# Tuning a minibinder against a YbaB/EbfC family protein

The target is a YbaB/EbfC family nucleoid-associated protein from *Kibdelosporangium philippinense*.

Target sequence: MVVYLSGQLIEVIDVSSLEEQLQQAFDEFERRRGVAVDIHRQLAEIEVTVTAPRNVVSVTVGQHGQVRSVQFPTTAYRRLTPSELAATVMDTIAKAQAESRDKMAELMAPMTPPGFDLKAMMDGTANLDALLPKDFDGSGFFERPTA

Starting minibinder: SNDDEELKKLKKKLKELYKKAKNAQGMSPDDLFKLLVEIDETIYKIIKLLKKGNRKRMRKIKKILEEMLKDPDVDESIKEIAREKIEIIEKALQ

Predicted starting complex, target first:
Amino acid sequence: MVVYLSGQLIEVIDVSSLEEQLQQAFDEFERRRGVAVDIHRQLAEIEVTVTAPRNVVSVTVGQHGQVRSVQFPTTAYRRLTPSELAATVMDTIAKAQAESRDKMAELMAPMTPPGFDLKAMMDGTANLDALLPKDFDGSGFFERPTA
Amino acid sequence: SNDDEELKKLKKKLKELYKKAKNAQGMSPDDLFKLLVEIDETIYKIIKLLKKGNRKRMRKIKKILEEMLKDPDVDESIKEIAREKIEIIEKALQ
Repeated sequence: MVVYLSGQLIEVIDVSSLEEQLQQAFDEFERRRGVAVDIHRQLAEIEVTVTAPRNVVSVTVGQHGQVRSVQFPTTAYRRLTPSELAATVMDTIAKAQAESRDKMAELMAPMTPPGFDLKAMMDGTANLDALLPKDFDGSGFFERPTA
Repeated sequence: SNDDEELKKLKKKLKELYKKAKNAQGMSPDDLFKLLVEIDETIYKIIKLLKKGNRKRMRKIKKILEEMLKDPDVDESIKEIAREKIEIIEKALQ
């Protein structure tokens, strides 16, 4: 390594500029860390209720789609065969679970890098190779001058 | 150095998390959230180490410039440049 007086003086500008860039990145990711705790708490509070047509059945699910209640708000269920009622319950559960995933995707949006589609990823329909940034490979992201 | 080895570990971890993200199809919402948080935490730690390393370099350069100010063989015009550069470093380290 050859370090001259002029090399030391020129390097001051480079390291000072890099410090400013690193500080900006540090501040951004510090903010993202703070948001993550609040998002996790709000996700735990998600509760979705979906009611089938004609008030046949009402289903409540939590953040993971876990069924918390199945209720029959009226006597309308009596007009269905057991097979028809079971199908309606299953459809209502599926709709409640989909709505819960939509709410989670909305809450997680501040954590989502550009180009990611959280809903598609959670539903299993995403082509992840198409969604990931091409320049996010980890090696080029942090190629900065070092001593 | 200890920080250089940690940086290598974090870069390797970030690559592995990226591979996990490529294979995240069908991942539960909870696991996806944890993965996104872990990616962010890993990037944050990398930035922190890079910042620490760059600040160490700034302090080393400042020390060299301060020794130049004490050297009677160094021309006064060069010392004035060194003082200006010390001030730049001090401002950046605030």

All structures and binding changes here come from a computational model, not from measurements.

## A21I + E41K + K48P

This variant is predicted to bind far worse than the starting design, our initial baseline. On the binder's first helix, Ile21 reaches the target's Phe116, where alanine only grazed Met121 and Leu128. On the second helix, Lys41 gives up glutamate's salt bridge to the target's Arg33. Pro48 still touches the target's Phe26, but proline lacks the backbone NH that a helix needs. Either of these last two changes could plausibly do the damage. None of the three is kept.

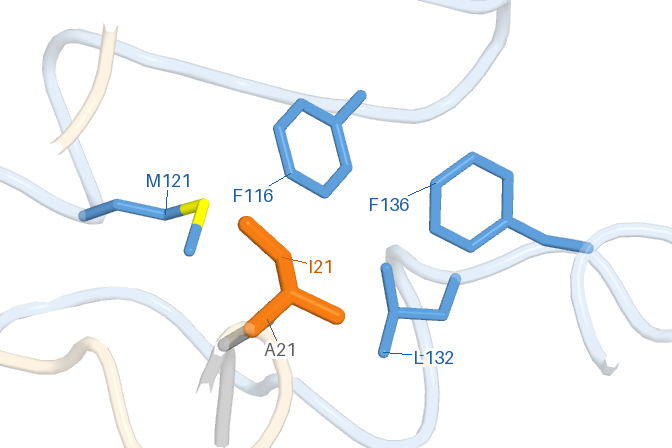
A21I near the target's Phe116 and Met121, with the old side chain in gray, the new one in orange and target residues in blue. Each close-up shows one of several predicted models, with close polar atoms joined by dashes; the text goes by what most predictions agree on, which may be fewer bonds.

## A21L + D40N

The pair is expected to enhance affinity and becomes the baseline. Leu21 extends into a nonpolar patch formed by the target's Pro113, Phe116 and Met121, which alanine was too short to fill.

On the second helix, Asn40 trades aspartate's salt bridge with the target's Arg32 for a hydrogen bond, and adds another to the backbone of Met111. Unlike a carboxylate, an amide can donate hydrogen bonds as well as accept them, which may suit this spot. Both changes look useful, and we can't divide the credit.

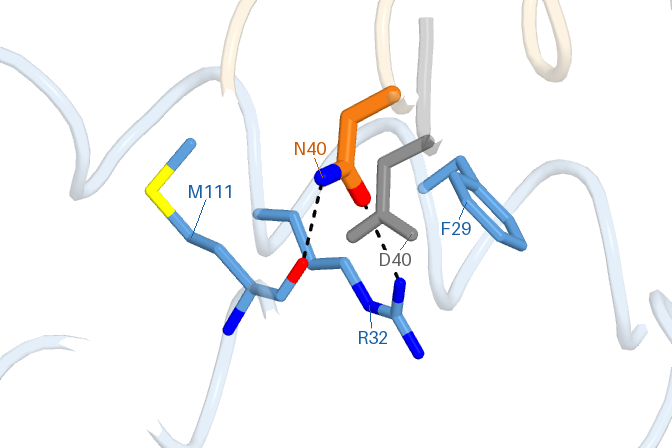
D40N with the target's Phe29, Arg32 and Met111.

## S28N + K51E + I61G

These changes are predicted to be very harmful and are dropped. The binder's Lys51 formed a salt bridge with the target's Glu19, hydrogen-bonded to Gln23 and lay against Leu22 and Phe26. Glu51 loses those interactions and puts a negative charge beside Glu19.

Further along the second helix, Gly61 removes isoleucine's contacts with the target's Glu11 and Val15, and glycine also tends to destabilize helices. The binder's loop position 28 has no consistent partner before or after, so the other two changes are the likelier culprits.

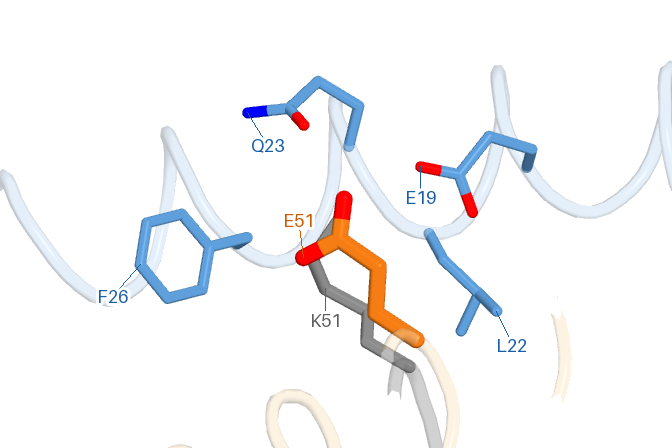
K51E among the target's Glu19, Leu22, Gln23 and Phe26.

## Y18W + I47T + N54M

The variant is predicted to bind more weakly, so the baseline stands. On the binder's first helix, Tyr18 touched the target's Pro113, Phe116, Pro133 and Phe136. Tryptophan, though larger, reaches only Pro113 and Leu132.

On the second helix, Ile47 nestled among the target's Ala25, Phe26, Phe29 and Phe142, and the smaller, more polar threonine retains only Phe26. Met54 stays against the target's Val15 and Leu18 but cannot reproduce asparagine's hydrogen bond to the Val15 backbone. Each loss could contribute.

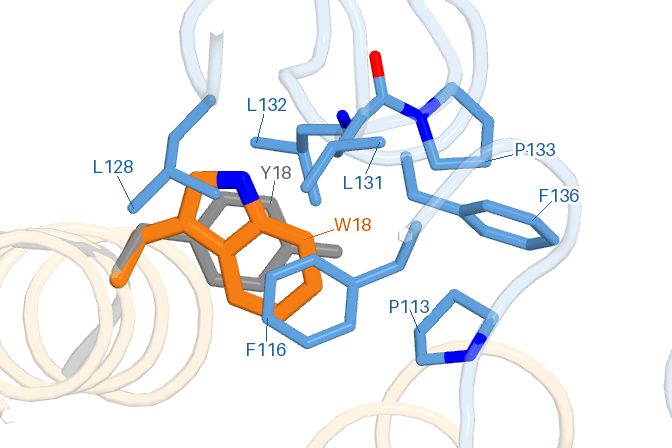
Y18W with target residues including Pro113, Phe116, Leu132 and Phe136.

## K22V + I89V

Predicted binding is about the same, and neither change is kept. Val22, on the first helix, loses lysine's salt bridge to the target's Asp129, but holds on to Leu128 and Leu132 and adds Phe116. On the third helix, Val89 touches the target's Val12 just as isoleucine did. Perhaps the salt bridge is worth little, or the added nonpolar contact offsets its loss.

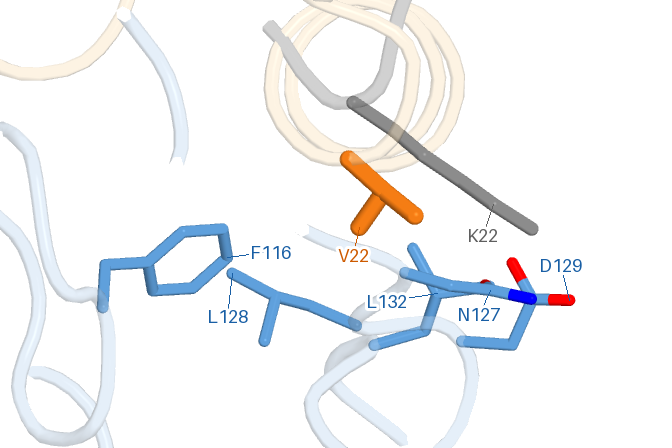
K22V near the target's Phe116, Leu128, Asp129 and Leu132.

## K11M + N40V

This combination is expected to reduce affinity and is set aside. Met11, on the first helix, finds the target's Phe136, where lysine had no regular partner. Val40 remains near the target's Arg32 and Met111, but loses both of asparagine's hydrogen bonds and the contact with Phe29. The binder's Tyr18 and Leu21 also slip away from the target's Pro113. The missing hydrogen bonds are a reasonable suspect, although the valine is never tested alone.

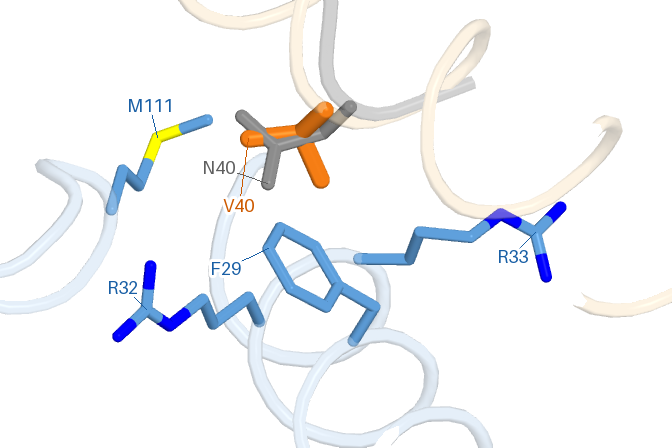
N40V beside the target's Phe29, Arg32, Arg33 and Met111.

## N40M + R57E

With these two changes, the binder is predicted to bind much more weakly, and both are discarded. Met40 touches the target's Phe29, Arg32, Arg33 and Met111, yet like valine it makes neither of asparagine's hydrogen bonds.

Further down the second helix, Arg57 paired with the target's Glu11 and leaned on Val15. Glu57 turns that attraction into likely repulsion. As in the K51E variant, a large predicted loss accompanies an acid placed opposite a target glutamate.

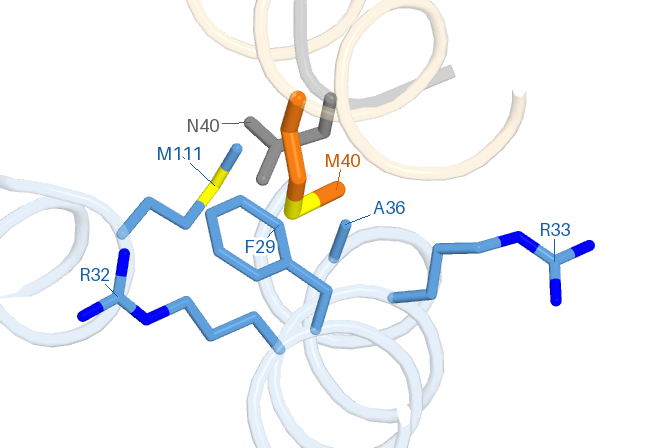
N40M with the target's Phe29, Arg32, Arg33, Ala36 and Met111.

## D30P + L32V

These changes are predicted to be harmless, but bring no clear gain and are not adopted. Pro30 meets the target's His64, whereas aspartate only brushed His40. It sits at the start of the second helix, where proline is much easier to accommodate than in the middle. The shorter Val32 keeps the target's Met108 while losing Leu118 and Met122. The effects may cancel, or both may be small.

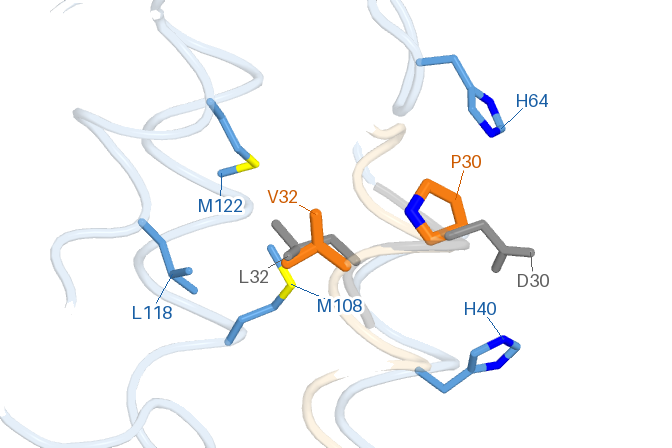
D30P and L32V near the target's His40, His64, Met108, Leu118 and Met122.

## L36F

This single change is predicted to make the binder bind more tightly, and it joins the baseline. Leu36, on the second helix, touched only the target's Met108 in the previous baseline. Phenylalanine keeps that contact and also reaches Met111, Thr112, Pro113, Phe116 and Leu118.

The broad ring appears to fill a largely hydrophobic hollow where a target helix runs into a loop. Nearby, the binder's Tyr18 gains a hydrogen bond to the backbone of the target's Pro114. With no other change involved, the predicted improvement belongs to L36F.

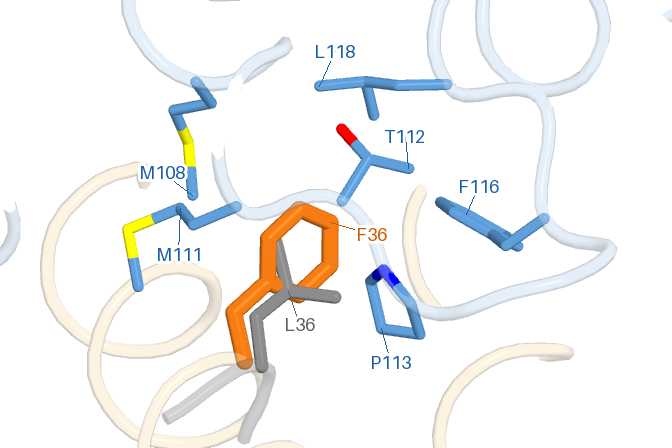
L36F among the target's Met108, Met111, Thr112, Pro113, Phe116 and Leu118.

## P29M + D30V + A92L

The variant is predicted to bind better, and all three changes carry forward. At the start of the second helix, Pro29 touched the target's His64 and Met104. The longer, flexible methionine stretches across Arg101, Met104, Ala105, Met108 and Met122. Next door, Val30 gives up the hydrogen bond that aspartate now made to the target's His40 and rests against His64.

On the third helix, Leu92 makes firm contact with the target's Ser16 and Glu19, which alanine hardly reached. Broader packing probably explains the gain, though no one change is isolated.

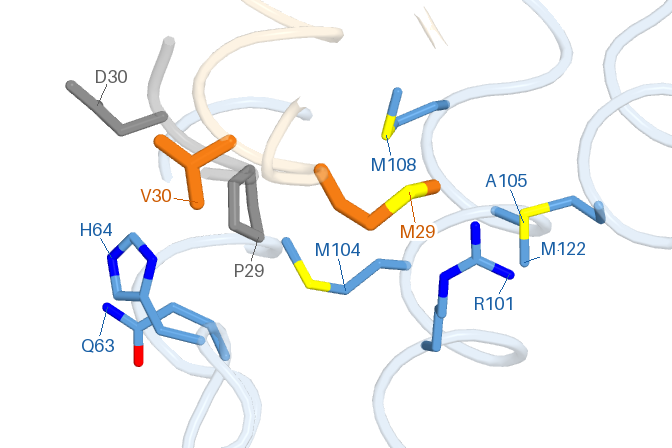
P29M and D30V with target residues including His64, Arg101, Met104, Met108 and Met122.

## L21Q

On its own, this change is expected to reduce affinity sharply, so leucine stays. The binder's Leu21 sat against the target's Pro113, Phe116 and Leu131, and glutamine retains only Phe116. Neighboring interactions go too, including the salt bridge between the binder's Lys11 and the target's Asp137.

A polar amide is presumably a poor match for this greasy patch. That doesn't mean any hydrophobic residue will do: isoleucine also reached only Phe116, although its companion changes obscure its effect.

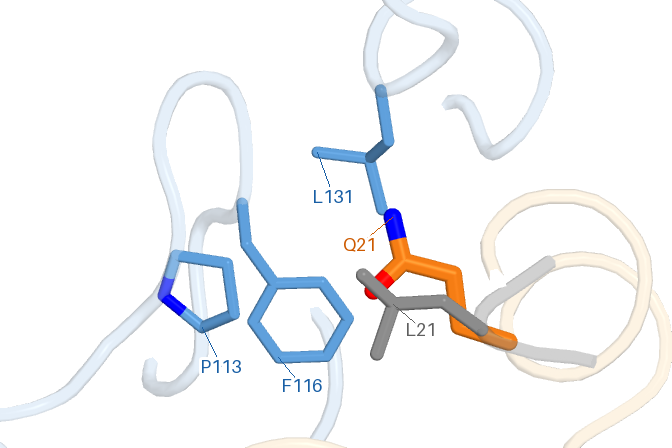
L21Q beside the target's Pro113, Phe116 and Leu131.

## L65F

Predicted affinity is essentially unchanged, and so is the baseline. Leu65, on the second helix, only skimmed the target's Leu9 and Val12. Phenylalanine engages both, along with Gln8, but the binder's Ile81 and Ile89 lose their own contacts with Leu9 and Val12. The ring seems to take over surface that the binder already covered.

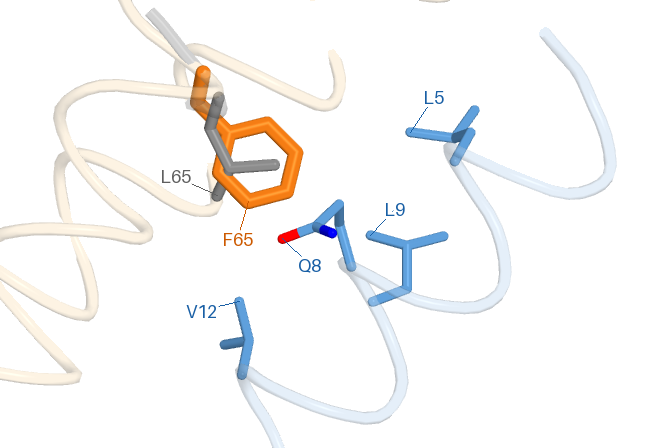
L65F with the target's Leu5, Gln8, Leu9 and Val12.

## M58K + L65W + K85F

Together these changes are predicted to be harmful, and they are left behind. On the second helix, Lys58 keeps methionine's contact with the target's Val15 and forms a salt bridge with Glu19, while Trp65 reaches Leu5 and Gln8. On the third, Phe85 keeps the target's Leu9 but loses Val12.

The binder's Asn54 and Asn40 also lose some packing. Two bulky rings may crowd this end of the interface, but the contacts offer no clear explanation.

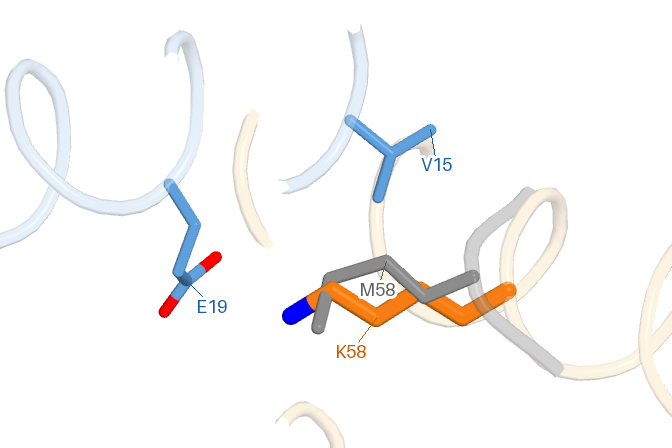
M58K next to the target's Val15 and Glu19.

## N54Q + L65D + K85Y

This variant is predicted to bind about as well as the baseline, which stays in place. Unlike the earlier methionine, the binder's Gln54 preserves the hydrogen bond to the backbone of the target's Val15, and it also reaches Leu22. Asp65 hydrogen-bonds to the target's Tyr4 and Gln8. Tyr85 retains lysine's contacts with the target's Leu9 and Val12 and bonds to the Leu5 backbone.

Meanwhile, the binder's Arg55 loses its salt bridge to the target's Glu19. Such losses, or the cost of stripping water from polar groups, may offset the new bonds.

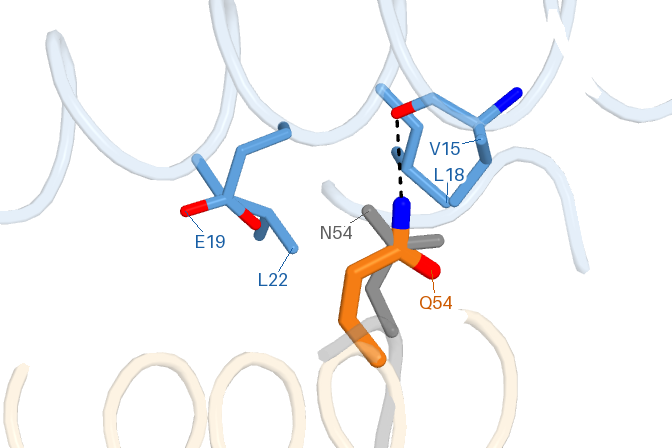
N54Q with the target's Val15, Leu18, Glu19 and Leu22.

## I81V

This change is predicted to be harmless, with no real benefit, and is not kept. On the third helix, valine touches the target's Leu9 just as isoleucine does, suggesting that the extra carbon contributes little.

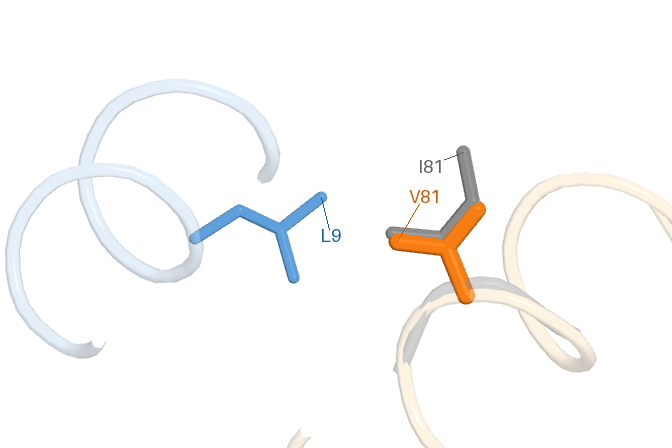
I81V beside the target's Leu9.

## The resulting design

The best design carries A21L + P29M + D30V + L36F + D40N + A92L. It is predicted to bind far better than the starting design, and its interface is modelled with confidence.

Final sequence: SNDDEELKKLKKKLKELYKKLKNAQGMSMVDLFKLFVEINETIYKIIKLLKKGNRKRMRKIKKILEEMLKDPDVDESIKEIAREKIEIIEKLLQ

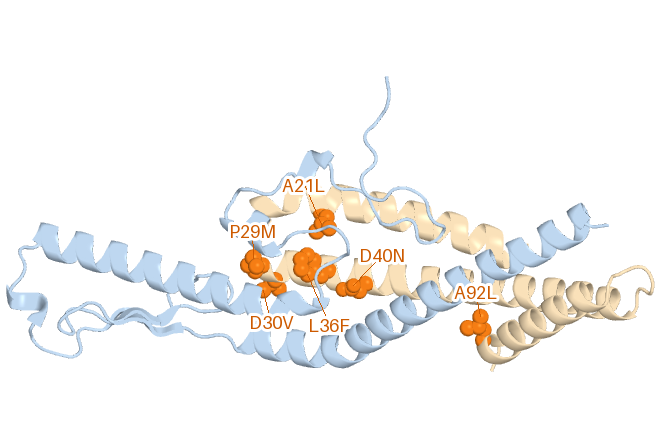
The whole final complex, with the target in pale blue, the binder in pale orange and the side chains that differ from the start as orange spheres.

## What this target wants

The predictions most clearly favor filling the hydrophobic region between the target's Met108 and Leu131, using phenylalanine at binder position 36 and leucine at 21. Both positions have support from single changes. Met29 extends this packing and arrives in a favorable combination with Val30 and Leu92.

The binder's Ile47 and the aromatics Tyr18, Phe33 and Tyr44 supply further packing, though the last two are never varied. With less certainty, the predictions favor amides that can hydrogen-bond to the target's backbone: asparagine at binder position 40, and asparagine or glutamine at 54. They also favor the binder's Lys51 and Arg57 opposite the target's Glu19 and Glu11.

Avoid a polar side chain such as glutamine at binder position 21. Variants with acids at 51 or 57, a hydrophobic residue at 40, or a mid-helix proline or glycine also fare poorly, though always alongside other changes. Binder positions 22, 65, 81 and 89 look more forgiving, and extra contacts at 65 bring no predicted gain.